Scientist: One helix of our target, a Rap1a immunity protein domain-containing protein from Pseudomonas, has a glycine where a side chain would normally protrude. What does our nanobody put there?

The target is: MKAWTIGTGLLIFAVSGNALAMDGNGLLKACQGAVRFSDTRVMDDEFSSGYCFGVLQTVGEMMVVINPILKPEKQVCAPKGMTNEQAARITVKYLKENPSKLHQDGSSLVVFALLDSYPCMPNH

The starting nanobody is: QVQLVESGGGLVQAGGSLRLSCAASGSTFRLFLMGWYRQAPGKQREVVATSVINGFTVYADSVKGRFTISRDNDKNTVDLQMNNLKPEDTADYYCRAKRRLYDWDWEGYWGQGTQVTVSS

A model of the two together, with the target as the first chain:
């Protein structure tokens, strides 16, 4: 294990408890709400649906820069025209199929969900 | 569609400077996020400089303060000014363009690359 440099450890948390990034459990709940809206056009949890699409959008913006520098076996090759709704459906499916991973970071799990569906190297 | 052509690479001594240029043709240039990437022999490709949000520039830590990306929408060019060059900057340098519309196809367009060699 490599030692971390302490000189950059300025973490400022204004928390009434532990403020944590949303994990797969929270992401699953949020994206199930988004998929339910897509299927029924009834918005029954506006905050959860907005959060789901917000996470998907943030991952998409990050991956524009990052995907080309990943190892080939970790690269995502999604089809042209894939929508945020489709990405939400893929994410929900992945999370439901992988309950052992739900404690992991939600943004990372979105990438893993897309990689599972659209690997550039499907042999891996 | 867009085509990207890099120029300005070459051999330079450590401490020297080079200016890379990327000329874009085809689609409306203003709609693209532009970036410079590099790949040294035997190493993974890495980002050097790119726009991420609202035109903010992001630099790799290893090049901050030495490299400057700049854009000319009238000439359809994006340049990389590289100062105080070091041997570790030796690599093939690639220009990349990605349309600003958010989608899940993250490939974008790549130039053919230009070689930069920094001798000690």
């Amino acid at each position: 294990m490599k030692a971390w440099t302490i000189g950059t450890g300025l973490l400022i948390f204004a928390v009434s408890g532990n403020a944590l990034a949303m994990d797969g459990n929270g992401l699953l709940k949020a994206c199930q709400g988004a998929v339910r809206f897509s299927d029924t056009r009834v918005m029954d949890d506006e905050f959860s649906s907005g959060y789901c699409f917000g996470v998907l959008q943030t991952v998409g913006e990050m991956m524009v820069v990052i995907n080309p520098i990943l190892k080939p076996e970790k690269q995502v090759c999604a089809p042209k025209g894939m929508t945020n709704e489709q990405a939400a459906r893929i994410t929900v499916k992945y999370l439901k199929e992988n309950p052992s991973k739900l404690h992991q970071d939600g943004s990372s799990l979105v990438v893993f969900a897309l990689l599972d569906s659209y690997p550039c190297m499907p042999n891996h | 569609q867009v085509q990207l052509v890099e120029s300005g690479g070459g051999l330079v001594q450590a401490g020297g400077s080079l200016r890379l240029s990327c000329a874009a043709s085809g689609s409306t240039f203003r709609l693209f996020l532009m970036g410079w990437y590099r790949q040294a022999p035997g190493k993974q490709r890495e980002v050097v400089a790119t726009s991420v949000i609202n035109g903010f520039t992001v630099y790799a830590d290893s090049v901050k303060g030495r490299f400057t990306i700049s854009r000319d929408n009238d000439k359809n060019t994006v340049d990389l000014q590289m100062n105080n060059l070091k041997p570790e900057d030796t690599a093939d340098y690639y220009c990349r363009a990605k349309r600003r519309l958010y989608d899940w196809d993250w490939e974008g367009y790549w130039g053919q690359g230009t070689q930069v060699t920094v001798s000690s």

Colleague: The tryptophans of its CDR3, Trp104 and Trp106, lie against that residue, target Gly60, numbering sequentially along each chain. Binder Tyr37, Val47 and Thr50 meet target Val65 nearby. All structures and binding effects here come from computation, not measurement.

Scientist: For binding, is Leu33Met + Ile53Asn an improvement or a regression?

Colleague: Neither; it is predicted to perform on par, so the start remains the working design. Methionine only grazes target Val64, as leucine does, and asparagine gives up a marginal contact with target Glu61.

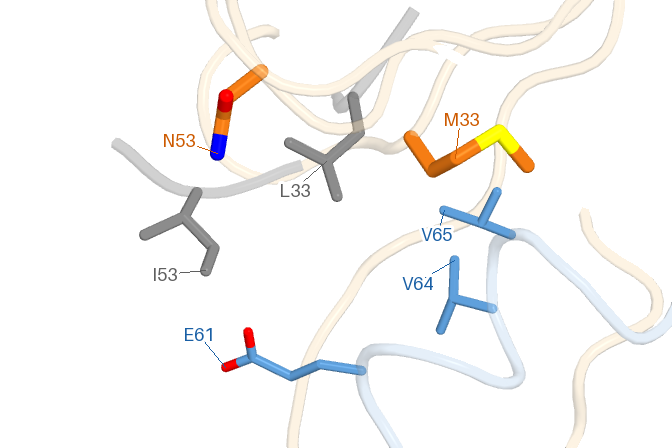
Leu33Met + Ile53Asn near target Glu61, Val64 and Val65, with old side chains gray, new ones orange and target residues blue. In every panel, a dashed line is a polar contact in that particular model; only those that persist from model to model count as bonds in the text.

Scientist: Consider Asn54Gly. Does it raise, lower or preserve binding?

Colleague: It preserves predicted binding and is not kept. Neither residue at this CDR2 position makes lasting contact with the target.

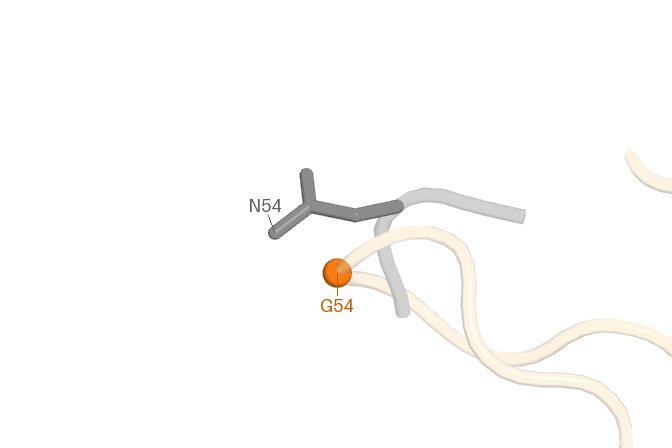
Asn54Gly, with no target residue close enough to draw.

Scientist: Would Trp106Ser make a stronger or a weaker candidate?

Colleague: Far weaker, the predictions suggest. The tryptophan covers target Gly60, Met63, Val64, Asn67, Val76 and Leu114, while the serine variant cannot be placed reliably. A small polar side chain probably cannot replace a broad ring on this mostly hydrophobic surface.

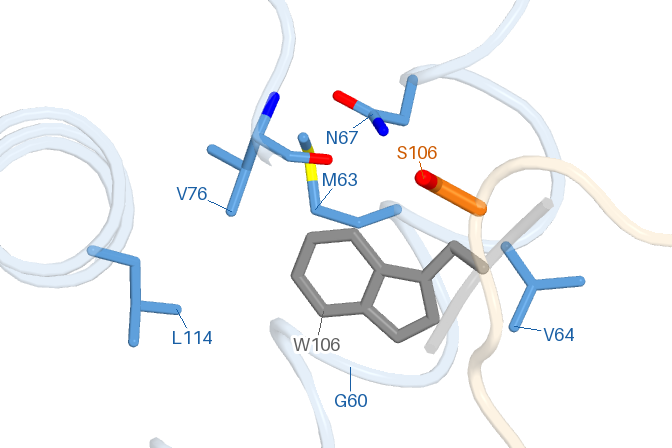
Trp106Ser laid onto the earlier pose, with target Gly60, Met63, Val64 and Leu114.

Scientist: What does Thr50Lys + Arg96Phe + Tyr102Lys do to binding?

Colleague: Predicted binding becomes stronger, and this is the new working design. Lys50 hydrogen-bonds to the backbone of target Val65, replacing threonine's packing there. Phe96 gives up arginine's packing and backbone hydrogen bond at target Val64, and Lys102 loses tyrosine's contact with target Gln57. The pose also changes, so no single edit earns the credit.

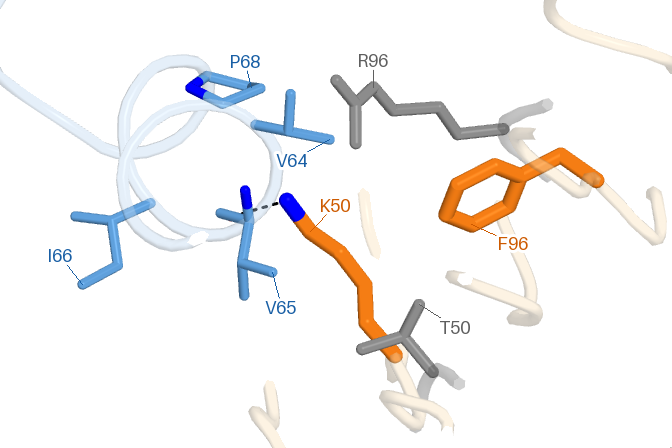
Thr50Lys + Arg96Phe, with target Val64, Val65, Ile66 and Pro68.

Scientist: Is Lys102Tyr an improvement on that, or a regression?

Colleague: A predicted improvement, and it is kept. Lysine has no stable contact, whereas tyrosine rests on target Gly81. Binder Arg100 gains a hydrogen bond to the backbone of target Gln57, and binder Trp104 reaches target Val59, so the ring may help seat CDR3 in this design.

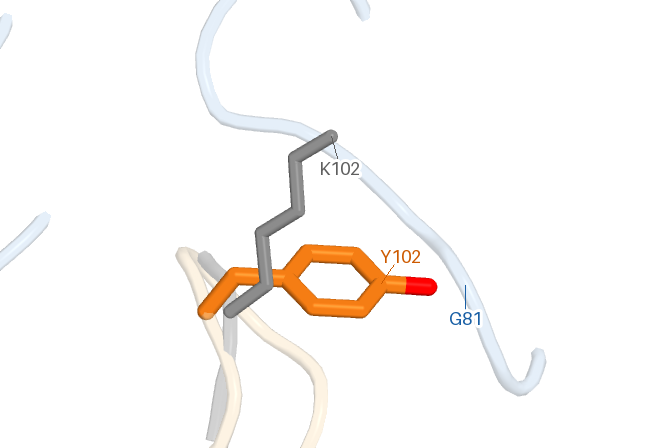
Lys102Tyr beside target Gly81.

Scientist: Does Asn54Gly + Phe96Arg + Glu107Val raise, lower or preserve binding?

Colleague: It lowers predicted binding sharply, leaving no dependable pose. None of the replaced residues holds the target steadily, so the contacts do not explain the loss.

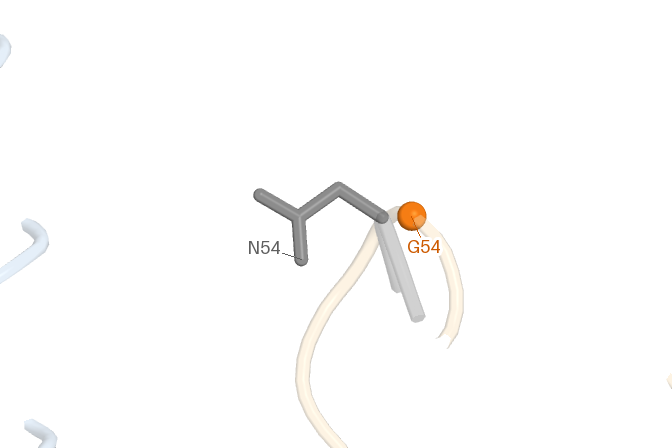
Asn54Gly laid onto the earlier pose, with no target residue near enough to draw.

Scientist: Would Lys50Thr + Glu107Val be stronger or weaker?

Colleague: Stronger, as modelled, and both edits carry forward. Thr50 only brushes target Val65, losing lysine's hydrogen bond, and position 107 stays out of steady contact. Binder Tyr102 leaves target Gly81, but binder Leu33, Val47 and Val58 now meet target Val64, Pro68 and Ile69, respectively. That hydrophobic packing may outweigh the losses.

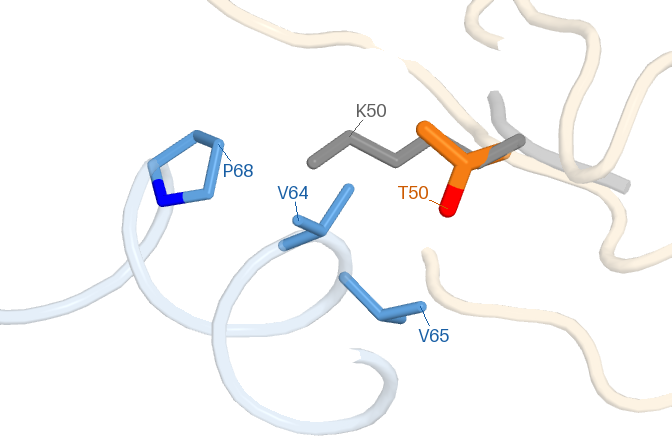
Lys50Thr, with target Val64, Val65 and Pro68.

Scientist: What consequence does Val58Ile have?

Colleague: Essentially none for predicted binding, so valine stays. Isoleucine keeps target Ile69 and adds target Val65 and Ile66, while binder Tyr102 regains target Gly81. Wider contact does not necessarily bring a gain.

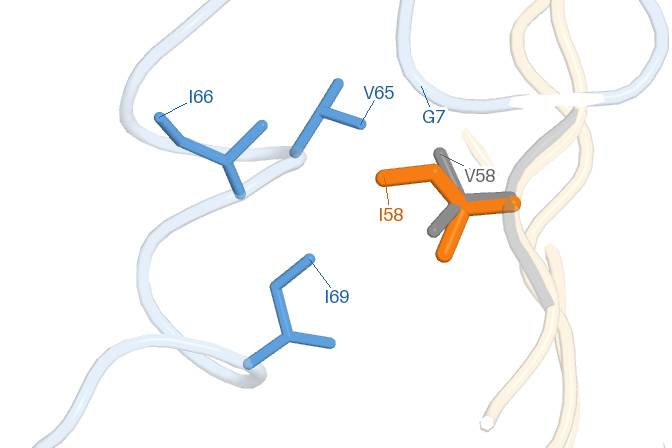
Val58Ile with the old binder laid onto the new pose, near target Gly7, Val65, Ile66 and Ile69.

Scientist: Is Phe32Ser + Asp103Glu an improvement or a regression?

Colleague: A predicted regression. Serine loses the CDR1 ring's packing against target Glu61, Val64 and Val65. Glu103 still meets target Thr83 and Asn84 and bonds to the latter's backbone, but lacks aspartate's hydrogen bond to its side chain. Binder Arg100 also loses its salt bridge to target Glu61. Either edit could be responsible.

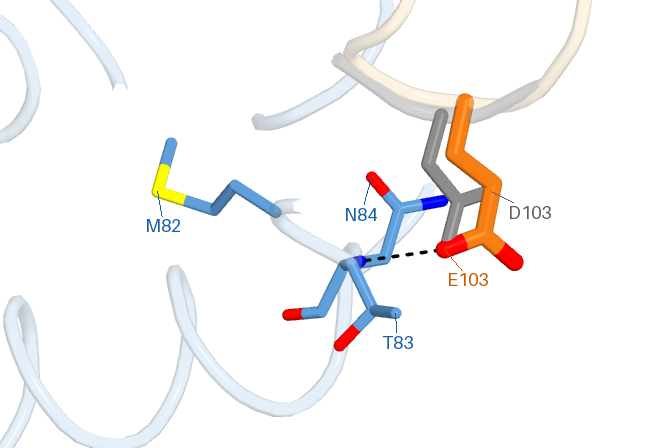
Asp103Glu, with target Met82, Thr83 and Asn84.

Scientist: Take Val58Ile + Phe96Arg. Does binding rise, fall or hold?

Colleague: It is predicted to fall. Ile58 makes the same contacts as when it is tried alone to no effect, which points to Phe96Arg. Neither residue at 96 holds the target, but binder Phe32 and Phe56 both come off target Val65, so Phe96 may support the interface indirectly.

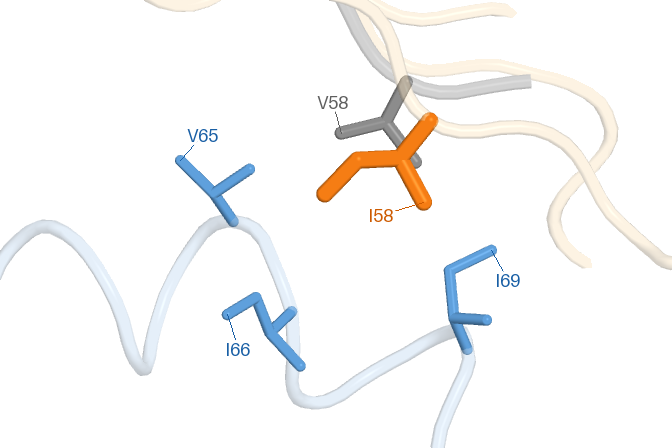
Val58Ile, with target Val65, Ile66 and Ile69.

Scientist: Would Leu31Phe + Asn54Gly + Val58Ile be a stronger or a weaker candidate?

Colleague: Much weaker, by prediction. Positions 31 and 54 have no stable contact before or after, but position 58 moves from target Ile69 to target Met62, and binder Phe32 and Phe56 again leave target Val65. The other edits are each neutral alone in earlier steps, so Leu31Phe or the combination may disturb the fit.

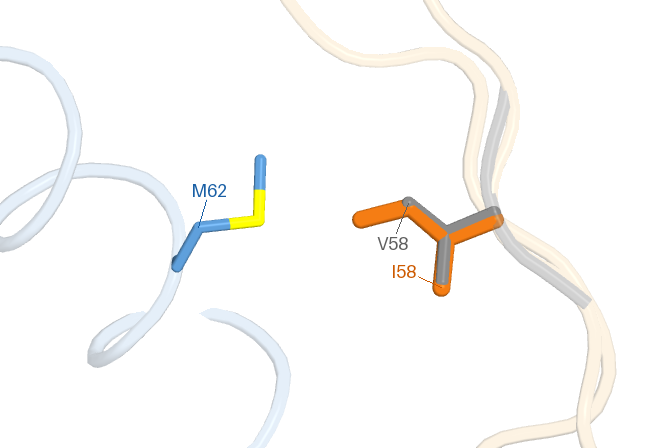
Val58Ile with the old binder laid onto the new pose, near target Met62.

Scientist: How does Phe32Ser + Phe96Arg affect binding?

Colleague: Computed binding becomes weaker. Ser32 merely skims target Glu61 in place of the ring's broad packing, and position 96 remains unengaged. The salt bridge from binder Arg100 to target Glu61 goes too. New contacts, including binder Thr50 on target Val65, apparently fail to compensate.

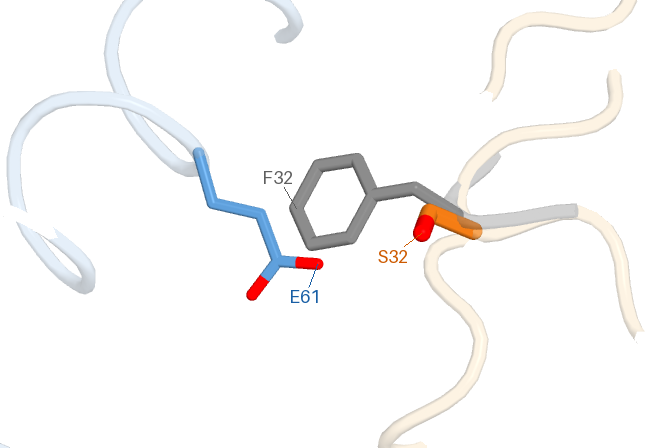
Phe32Ser with the old binder laid onto the new pose, near target Glu61.

Scientist: And Phe32Ser + Phe96Arg + Asp103Glu, improvement or regression?

Colleague: A regression in the predictions. The ring's packing is lost, Arg96 finds no partner, and Glu103 lacks the hydrogen bond to the side chain of target Asn84. Binder Arg100 loses its salt bridge in each of these Ser32 variants, suggesting that Phe32 helps position it.

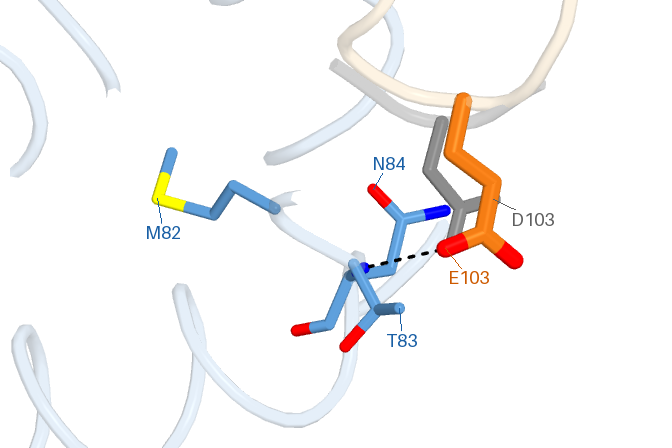
Asp103Glu beside target Met82, Thr83 and Asn84.

Scientist: Consider Leu101Glu + Tyr102Lys. Does it raise, lower or preserve binding?

Colleague: It raises predicted binding and becomes the working design. The contacts do not show why: position 101 has no firm contact either way, Lys102 has none, and binder Asp103 loses a hydrogen bond to target Asn84. Going into this step, tyrosine only grazes target Thr83 and no longer rests on target Gly81, which may make it easier to replace than before.

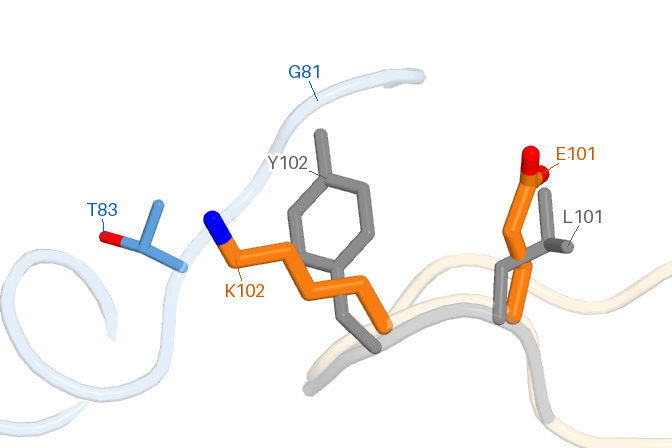
Leu101Glu + Tyr102Lys, with target Gly81 and Thr83.

Scientist: Would Val58Ile + Lys98Val be stronger or weaker?

Colleague: It is expected to be far weaker. Val98 settles against target Val64, which lysine hardly reaches, but position 58 loses target Ile69, binder Val47 loses target Pro68, and binder Phe56 loses target Val65. Since Val58Ile alone is neutral earlier, Lys98Val or the pairing may pull this face away.

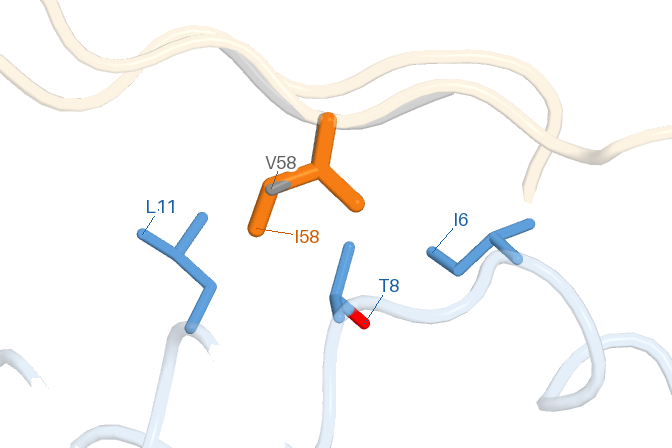
Val58Ile with the old binder laid onto the new pose, near target Ile6, Thr8 and Leu11.

Scientist: What consequence does Phe32Trp + Leu33Ser + Asp105Pro have?

Colleague: Modelled binding becomes much weaker, with no trustworthy pose. In the working design, Phe32 and Leu33 cover target Val65, and Asp105 hydrogen-bonds to the backbone of target Gly81. A bulkier ring, a lost hydrophobic side chain or proline's restricted backbone could each be at fault.

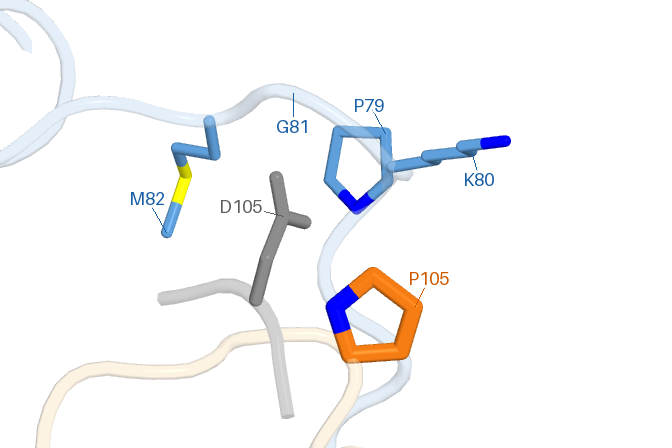
Asp105Pro laid onto the earlier pose, with target Pro79, Lys80, Gly81 and Met82.

Scientist: Is Val58Ala an improvement or a regression?

Colleague: A predicted regression. Valine sits against target Ile69, whereas alanine scarcely reaches it or target Val65. It seems too short, even though binder Val47 picks up contact with target Ile69.

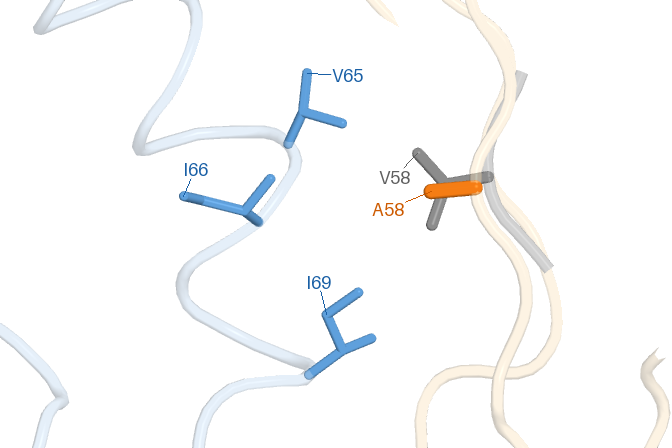
Val58Ala, with target Val65, Ile66 and Ile69.

Scientist: Which design comes out best overall?

Colleague: The one carrying Arg96Phe + Leu101Glu + Tyr102Lys + Glu107Val. It is predicted to bind far better than the start, with a confidently modelled interface.

Its sequence is: QVQLVESGGGLVQAGGSLRLSCAASGSTFRLFLMGWYRQAPGKQREVVATSVINGFTVYADSVKGRFTISRDNDKNTVDLQMNNLKPEDTADYYCFAKRREKDWDWVGYWGQGTQVTVSS

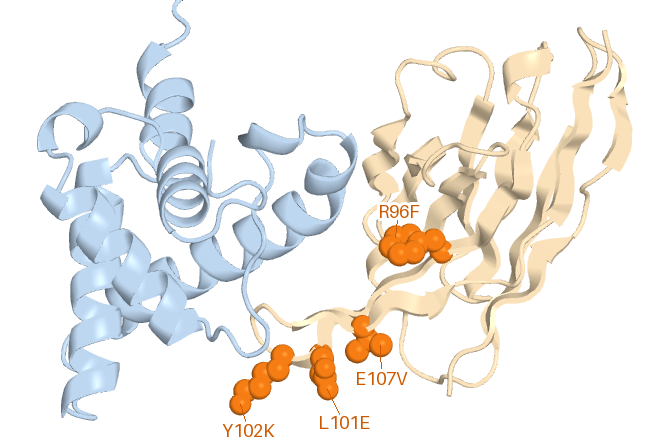
The whole final complex, target pale blue and binder pale orange, with side chains that differ from the start as orange spheres.

Scientist: So what does this target want from a binder?

Colleague: The predictions favor large aromatic side chains in CDR3. Binder Trp104 lies over target Gly60, among target Leu56, Val59, Met63, Met82 and Leu114, and hydrogen-bonds to target Asn84. Binder Trp106 covers target Glu61 and Val64. Further along, they favor hydrophobic cover: binder Phe32, Leu33, Val52 and Phe56 around target Val65, binder Val47 on target Pro68, and a branched side chain at binder position 58 on target Ile69.

Polar residues complete the modelled fit. Binder Arg100 pairs with target Glu61, while binder Asp103 and Asp105 bond to the backbone at target Asn84 and Gly81.

Scientist: And what should a design avoid?

Colleague: The predictions disfavor shrinking binder Trp106 or Val58. They also disfavor replacing binder Phe32 or Lys98, or restoring Arg96, though that evidence comes from combined edits. None of the retained edits steadily touches the target, so the favored design keeps its contact side chains and changes the residues around them, probably improving how they sit.